Mutations in a minibinder designed against a bacterial aldolase

The target was 4-hydroxy-4-methyl-2-oxoglutarate aldolase from a Gammaproteobacteria bacterium.

Target sequence: MFKTADLSDQYSDEIAILPQKFNLYGKNKHFCGNIRTVSCYEDNSFVKSILDENGKGMVLVVDGKASMNCALLGDMLADKAQKNEWSGIIVNGCIRDSEMISNIPLGVCALSTHPLKSVKKNIGEKDIEINLFDTIFVPGDFVYVDSDGILLSKFDLLAK

Starting binder sequence: MTREERRAELEREIEELQREYRALKGPGNKNASIRRLKQTPEGRRVLADLDQRNADLRRLQAA

Predicted starting complex, target first:
Amino acid sequence: MFKTADLSDQYSDEIAILPQKFNLYGKNKHFCGNIRTVSCYEDNSFVKSILDENGKGMVLVVDGKASMNCALLGDMLADKAQKNEWSGIIVNGCIRDSEMISNIPLGVCALSTHPLKSVKKNIGEKDIEINLFDTIFVPGDFVYVDSDGILLSKFDLLAK
Amino acid sequence: MTREERRAELEREIEELQREYRALKGPGNKNASIRRLKQTPEGRRVLADLDQRNADLRRLQAA
Repeated sequence: MFKTADLSDQYSDEIAILPQKFNLYGKNKHFCGNIRTVSCYEDNSFVKSILDENGKGMVLVVDGKASMNCALLGDMLADKAQKNEWSGIIVNGCIRDSEMISNIPLGVCALSTHPLKSVKKNIGEKDIEINLFDTIFVPGDFVYVDSDGILLSKFDLLAK
Repeated sequence: MTREERRAELEREIEELQREYRALKGPGNKNASIRRLKQTPEGRRVLADLDQRNADLRRLQAA
């Protein structure tokens, strides 16, 4: 089991550390994987469609533009993500159903919670380069999450 | 080509691209390295190729 502090000590010149604190909501407080991305604004259509895919070994990174006006993920989508074997989801925005999500064996982190659901007007983009707090996430990068933070690398740091 | 042969080929290609990346990245963290590589055609090629192979391996592992 990795620790972001240990990875930071060992690979300091090969990682980026996300400077913004994200809160952990899923049952799994420790997760990593090869990333997919979604960019959207208060519309979770593409979050839903990408989580319908096989997610084994993957983490979805959602750039919701840090909106605090609605949630991009609830318990139904989190349950679907777990069933499709996603390792986790990182939301630059809000989630809802946090009590239910805390019982799902999935990594979920987000900026905060909000009870209002987002719309589904089919607006967004998937698998593009996104920038979260001056940190660039490219589909194919590897991300590592625990209670201390979020690390991003071009390399699979756990490969031998 | 079998799935295992394709996986092995991808892993070899990624290892070579990682060596090229490390040779070009210079001092600093990942953000600094990416900015530096984007400044030259060679650096941009290495980044594009590495990104593509990482995505290909992800797709192969999920299939």

All structures and binding outcomes below were predicted from computer models of the interface, not measured.

Step 1 put arginine in place of Leu50, in the binder's third helix, and gave a large predicted loss relative to the starting design, the first parent. Leu50 had only grazed target Lys154, and the variant could not be placed reliably on the target. A positive charge near that lysine may have been repelled, although no contacts were available to confirm this.

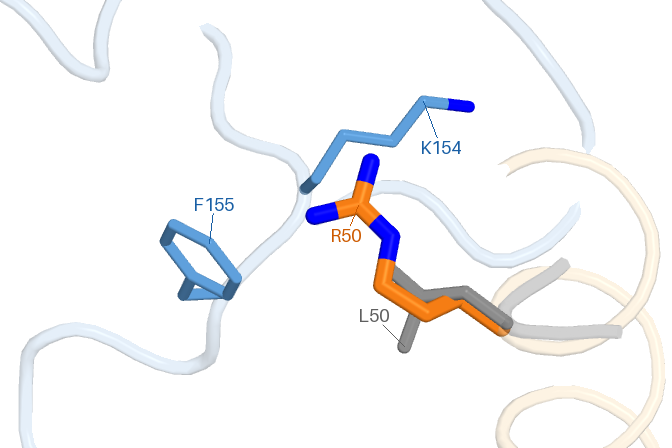
Arginine (orange) in place of Leu50 (gray), overlaid on the parent's pose, with target Lys154 and Phe155 (blue). Each close-up shows one of several predicted models, with close polar atoms joined by dashes; the text goes by what most predictions agree on, which may be fewer bonds.

In step 2, with aspartate in place of Asn31 in the second helix, predicted affinity increased greatly. Asn31 had hydrogen-bonded to the backbone of target Asp134, whereas Asp31 bonded to the backbone of target Ile136 and packed against that residue. A carboxylate accepts hydrogen bonds well from backbone amides, which may explain its fit to this strand. Elsewhere, binder Leu47 gained contact with target Lys154, and binder Lys30 lost its salt bridge to target Asp141. This variant became the parent.

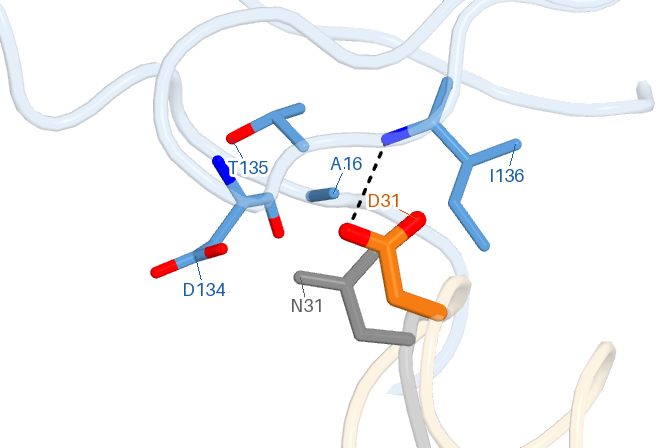
Aspartate in place of Asn31, with target Ala16, Asp134, Thr135 and Ile136.

Arginine in place of Lys30, also in the second helix, was predicted in step 3 to destabilize the complex severely. Lys30 had lain against target Ile15, Ala16 and Leu152 through Lys154, bonding to the backbones of Ile15 and Ile136. Arginine preserved most of this and added a salt bridge to target Asp141, but binder Asp31 and Ile34 lost their hold on target Ile136. The bulkier guanidinium group may have crowded them away.

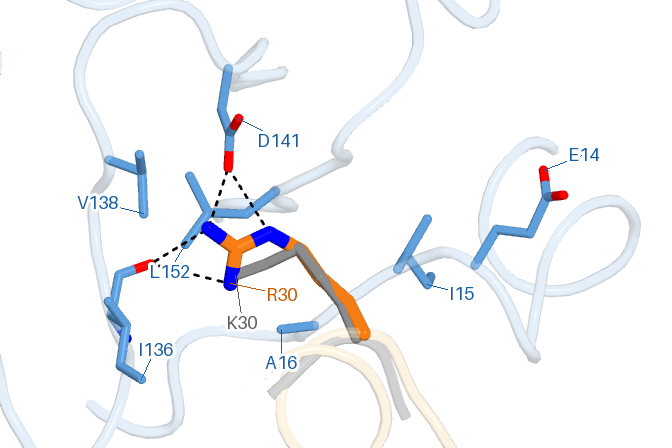
Arginine in place of Lys30, with nearby target residues including Ile15, Ile136 and Asp141.

Step 4 introduced glycine in place of Asp51, in the third helix, and the predicted effect was negative. Although close to the like charge of target Asp141, the aspartate had formed a salt bridge with target Lys154 and rested against Val138. Glycine did neither, and binder Arg58 lost its hydrogen bonds to target Asn34 and Ile35. Both the missing side chain and glycine's poor helix propensity could have contributed.

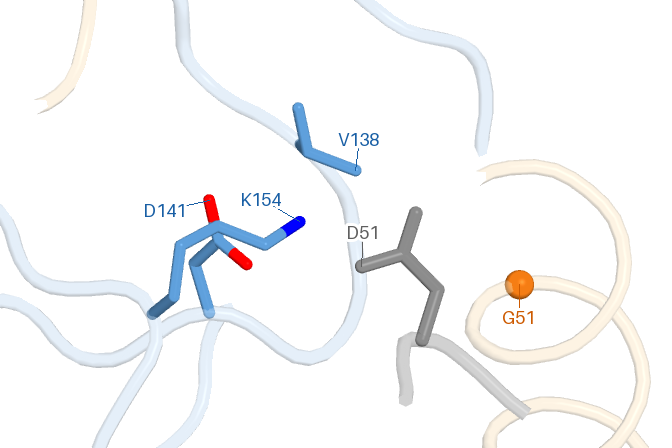
Glycine in place of Asp51, with target Val138, Asp141 and Lys154.

Glutamate in place of Arg59, farther along the third helix, brought a predicted gain in step 5. Arg59 had made no lasting contact with the target, and Glu59 only brushed target Arg36 and Met58. The benefit was plausibly electrostatic, since a negative charge replaced a positive one near the spot where binder Arg58 approached target Arg36. The mutation was carried forward alongside Asp31.

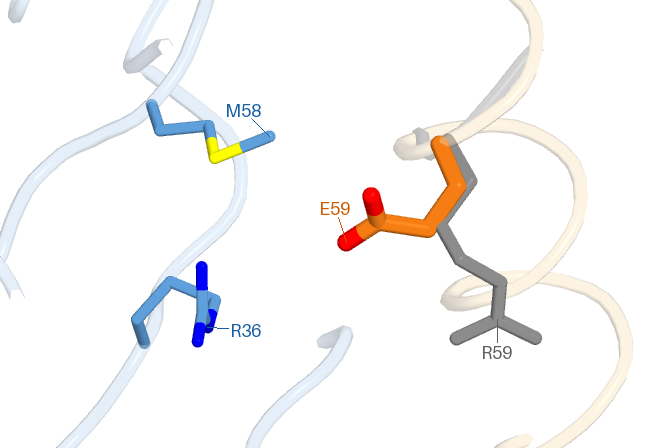
Glutamate in place of Arg59, with target Arg36 and Met58.

With histidine in place of Lys38 in the second helix, the step 6 variant was less likely to bind, by the model. The lysine's salt bridge to target Glu129 disappeared, and histidine, shorter and mostly uncharged, found no regular partner. Target Ile136 also lost its hydrogen bond with binder Asp31 and its packing with binder Ile34, suggesting that the bridge had helped seat this helix.

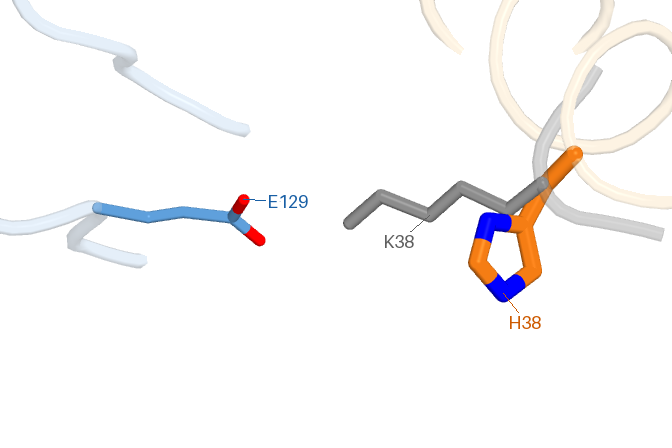
Histidine in place of Lys38, with target Glu129.

Step 7 tested histidine in place of Tyr21, in the first helix, and predicted affinity decreased sharply. Tyr21 had packed against target Lys154 and Phe155, but the variant yielded no dependable binding arrangement. The smaller, more polar ring probably could not cover the surface offered by the phenylalanine and the lysine's aliphatic stem.

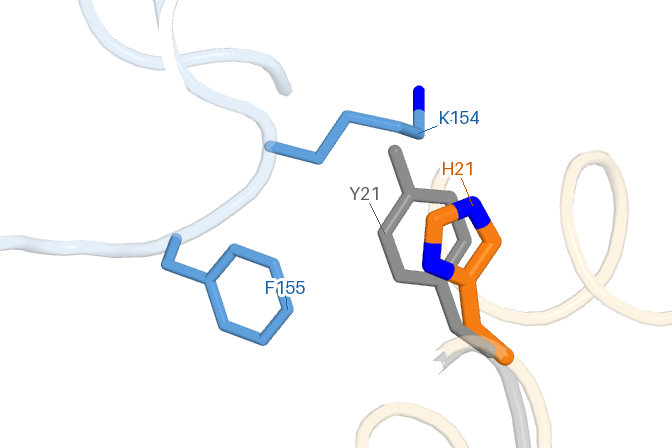
Histidine in place of Tyr21, overlaid on the parent's pose, with target Lys154 and Phe155.

In step 8, tyrosine in place of Lys30 produced a large predicted loss. Tyrosine reproduced the lysine's contacts and added a hydrogen bond to target Asp141, while binder Leu50 reached target Phe155. As in step 3, however, binder Asp31 and Ile34 disengaged from target Ile136. The ring appeared to fit at its neighbors' expense.

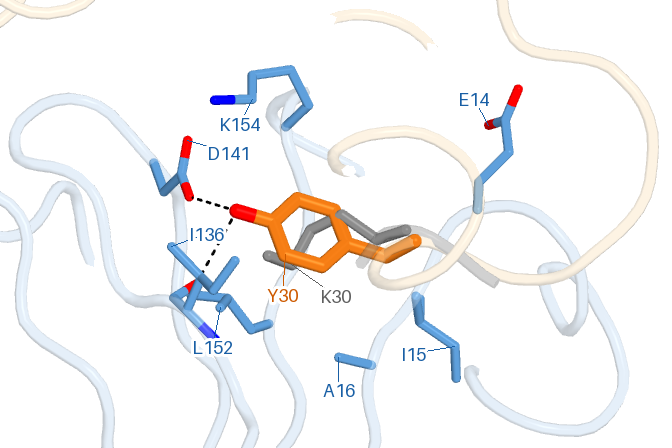
Tyrosine in place of Lys30, with nearby target residues including Ile15, Ile136, Asp141 and Leu152.

Step 9 returned to arginine in place of Lys30, now in the parent carrying Glu59, and the predicted effect was negative. Arginine again bridged to target Asp141, and it also packed against target Glu14. This time no contacts were lost elsewhere, which may be why the penalty was smaller than in step 3. The contacts did not explain the loss that remained.

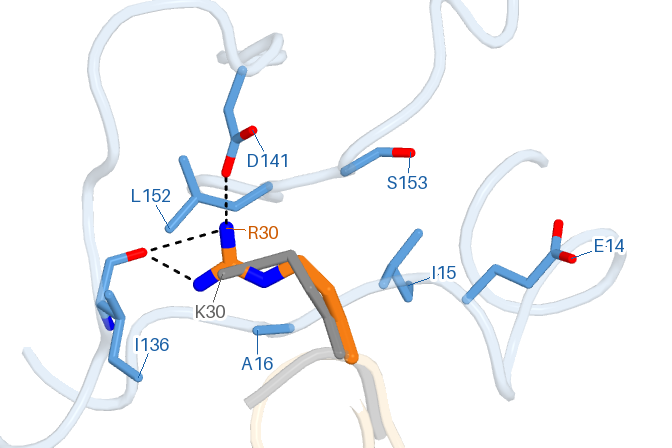
Arginine in place of Lys30, with nearby target residues including Glu14, Ile136 and Asp141.

Glutamine in place of Asn29, in the loop before the second helix, was predicted in step 10 to destabilize the complex strongly. Asn29 had made only glancing contact with target Ser12, Asp13, Ile15 and Ala16, yet the variant's position on the target became uncertain. Such light contacts could not account for the result. Asparagine may have supported a loop shape that positioned binder Lys30 and Asp31.

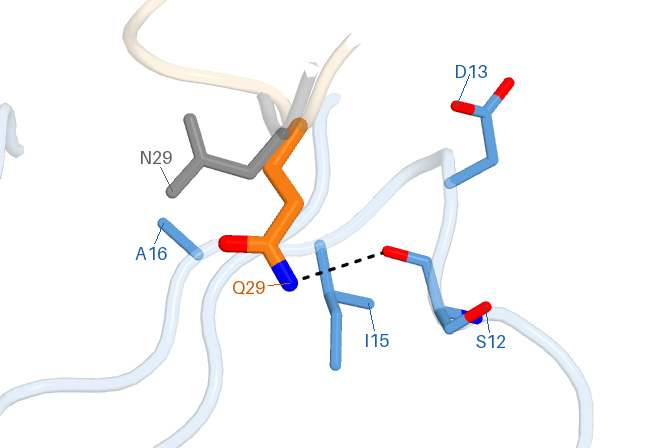
Glutamine in place of Asn29, with target Ser12, Asp13, Ile15 and Ala16.

Step 11 put arginine in place of Lys38, and predicted affinity increased. The salt bridge to target Glu129 persisted, while binder Arg58 lost a hydrogen bond to target Asn34. No new contact explained the gain, but arginine's reach and its capacity for paired hydrogen bonds with a carboxylate may have improved the bridge. Arg38 joined Asp31 and Glu59 in the parent.

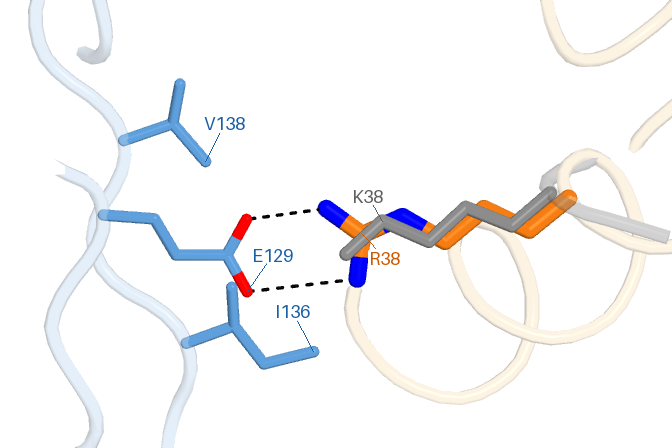
Arginine in place of Lys38, with target Glu129, Ile136 and Val138.

Isoleucine in place of Tyr21 made the step 12 variant far less likely to bind, by the model. Without the tyrosine against target Lys154 and Phe155, no convincing complex emerged. Taken with step 7, this suggested that neither a branched hydrophobic side chain nor a small ring could stand in for tyrosine's broad aromatic face.

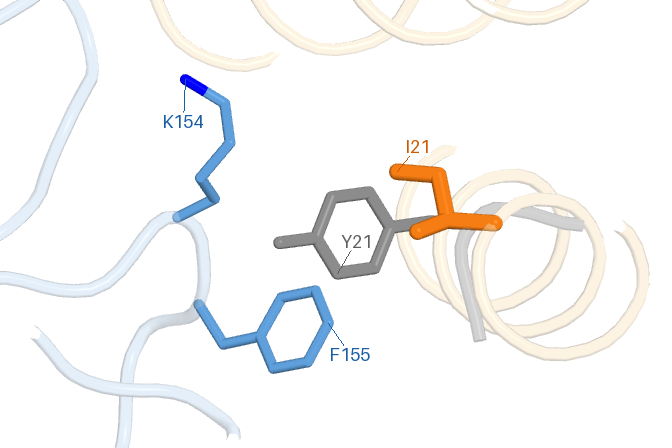
Isoleucine in place of Tyr21, overlaid on the parent's pose, with target Lys154 and Phe155.

In step 13, leucine in place of Asp51 led to a predicted loss. Leucine gave up the salt bridge to target Lys154 and merely skimmed target Val138 and Pro139. Binder Leu47 and Leu50 also stopped packing against that lysine. Relief of the repulsion from target Asp141, and a new hydrogen bond from binder Gln61 to the backbone of target Lys56, apparently did not compensate.

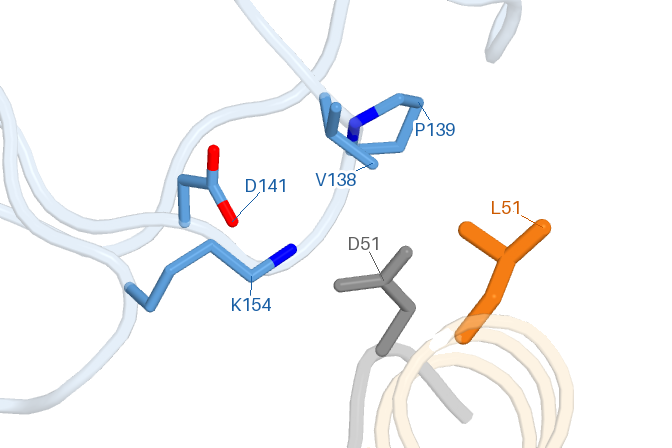
Leucine in place of Asp51, with target Val138, Pro139, Asp141 and Lys154.

Step 14, glycine in place of Lys25 in the first helix, was predicted to destabilize the complex. Lys25 had held target Asp13 through a salt bridge and a hydrogen bond to its backbone, and glycine supplied neither. Packing shifted too, as target Phe155 exchanged binder Arg22 for binder Ile14 and Leu50. The lysine had probably tethered this end of the helix to the target's acidic loop.

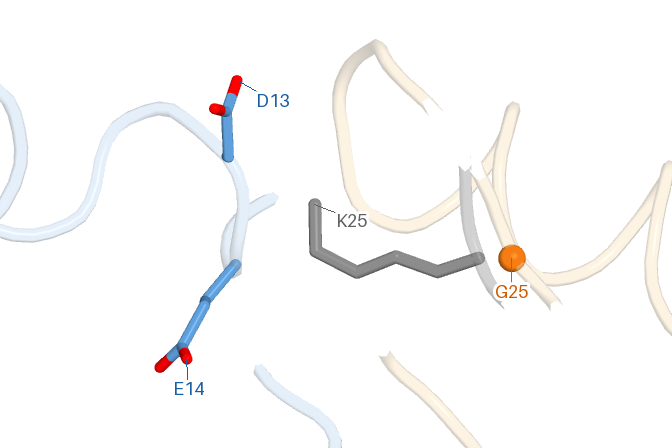
Glycine in place of Lys25, with target Asp13 and Glu14.

Lysine in place of Asp51, in step 15, left predicted affinity essentially unchanged. The salt bridge to target Lys154 was lost, but so was the repulsion from target Asp141, and packing against target Val138 survived. Binder Asn54 and Arg58 gained hydrogen bonds to target Gly140 and Asn34, respectively. These changes may have balanced out, implying that the bridge itself was dispensable. The parent kept Asp51.

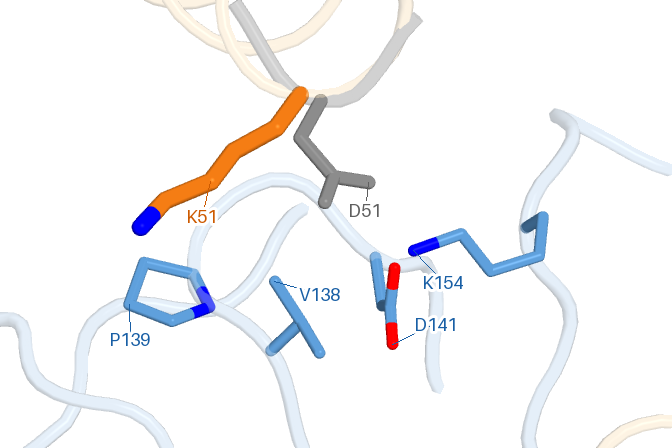
Lysine in place of Asp51, with target Val138, Pro139, Asp141 and Lys154.

Step 16 repeated tyrosine in place of Lys30, now in the parent carrying Arg38, and the predicted effect was strongly negative. Tyrosine both packed against and hydrogen-bonded to target Asp141, but binder Asp31 and Ile34 again ceased to pack against target Ile136, and binder Leu47 left target Lys154. Extra contacts at position 30 again seemed a poor exchange for those around it.

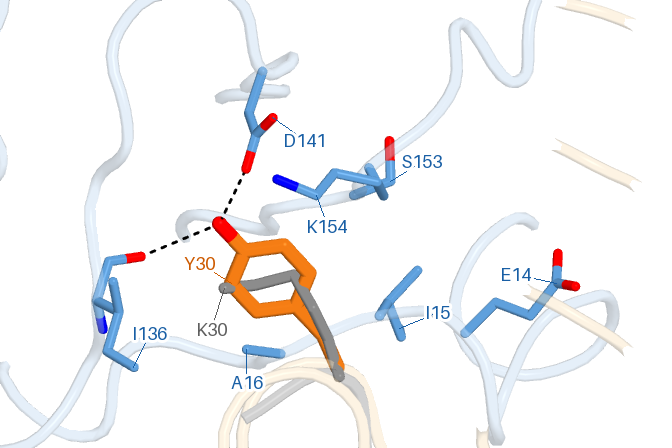
Tyrosine in place of Lys30, with nearby target residues including Ile136, Asp141 and Lys154.

The best design overall came from step 11, with aspartate in place of Asn31, arginine in place of Lys38 and glutamate in place of Arg59. It showed a large predicted gain over the start, and its interface was modeled with confidence.

Final binder sequence: MTREERRAELEREIEELQREYRALKGPGNKDASIRRLRQTPEGRRVLADLDQRNADLRELQAA

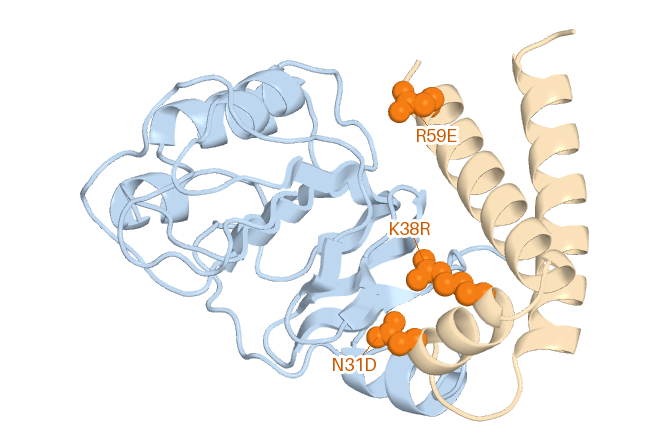
The final complex, with the target in pale blue, the binder in pale orange and the mutated side chains as orange spheres.

For this target, the predictions favored lysine at binder position 30, lying between target Ile15, Ile136 and Leu152, with aspartate at 31 engaging the Ile136 backbone and isoleucine at 34 packing alongside. They also favored tyrosine at binder position 21 against target Lys154 and Phe155. Around this core, complementary charges were preferred: binder Lys25 for target Asp13, binder Arg38 for target Glu129, and binder Glu59 near target Arg36. Binder position 51 accepted aspartate or lysine, both of which packed against target Val138. In the binder, the predictions argued against arginine or tyrosine at 30, histidine or isoleucine at 21, glutamine at 29, histidine at 38, arginine at 50, leucine at 51, and glycine at 25 or 51.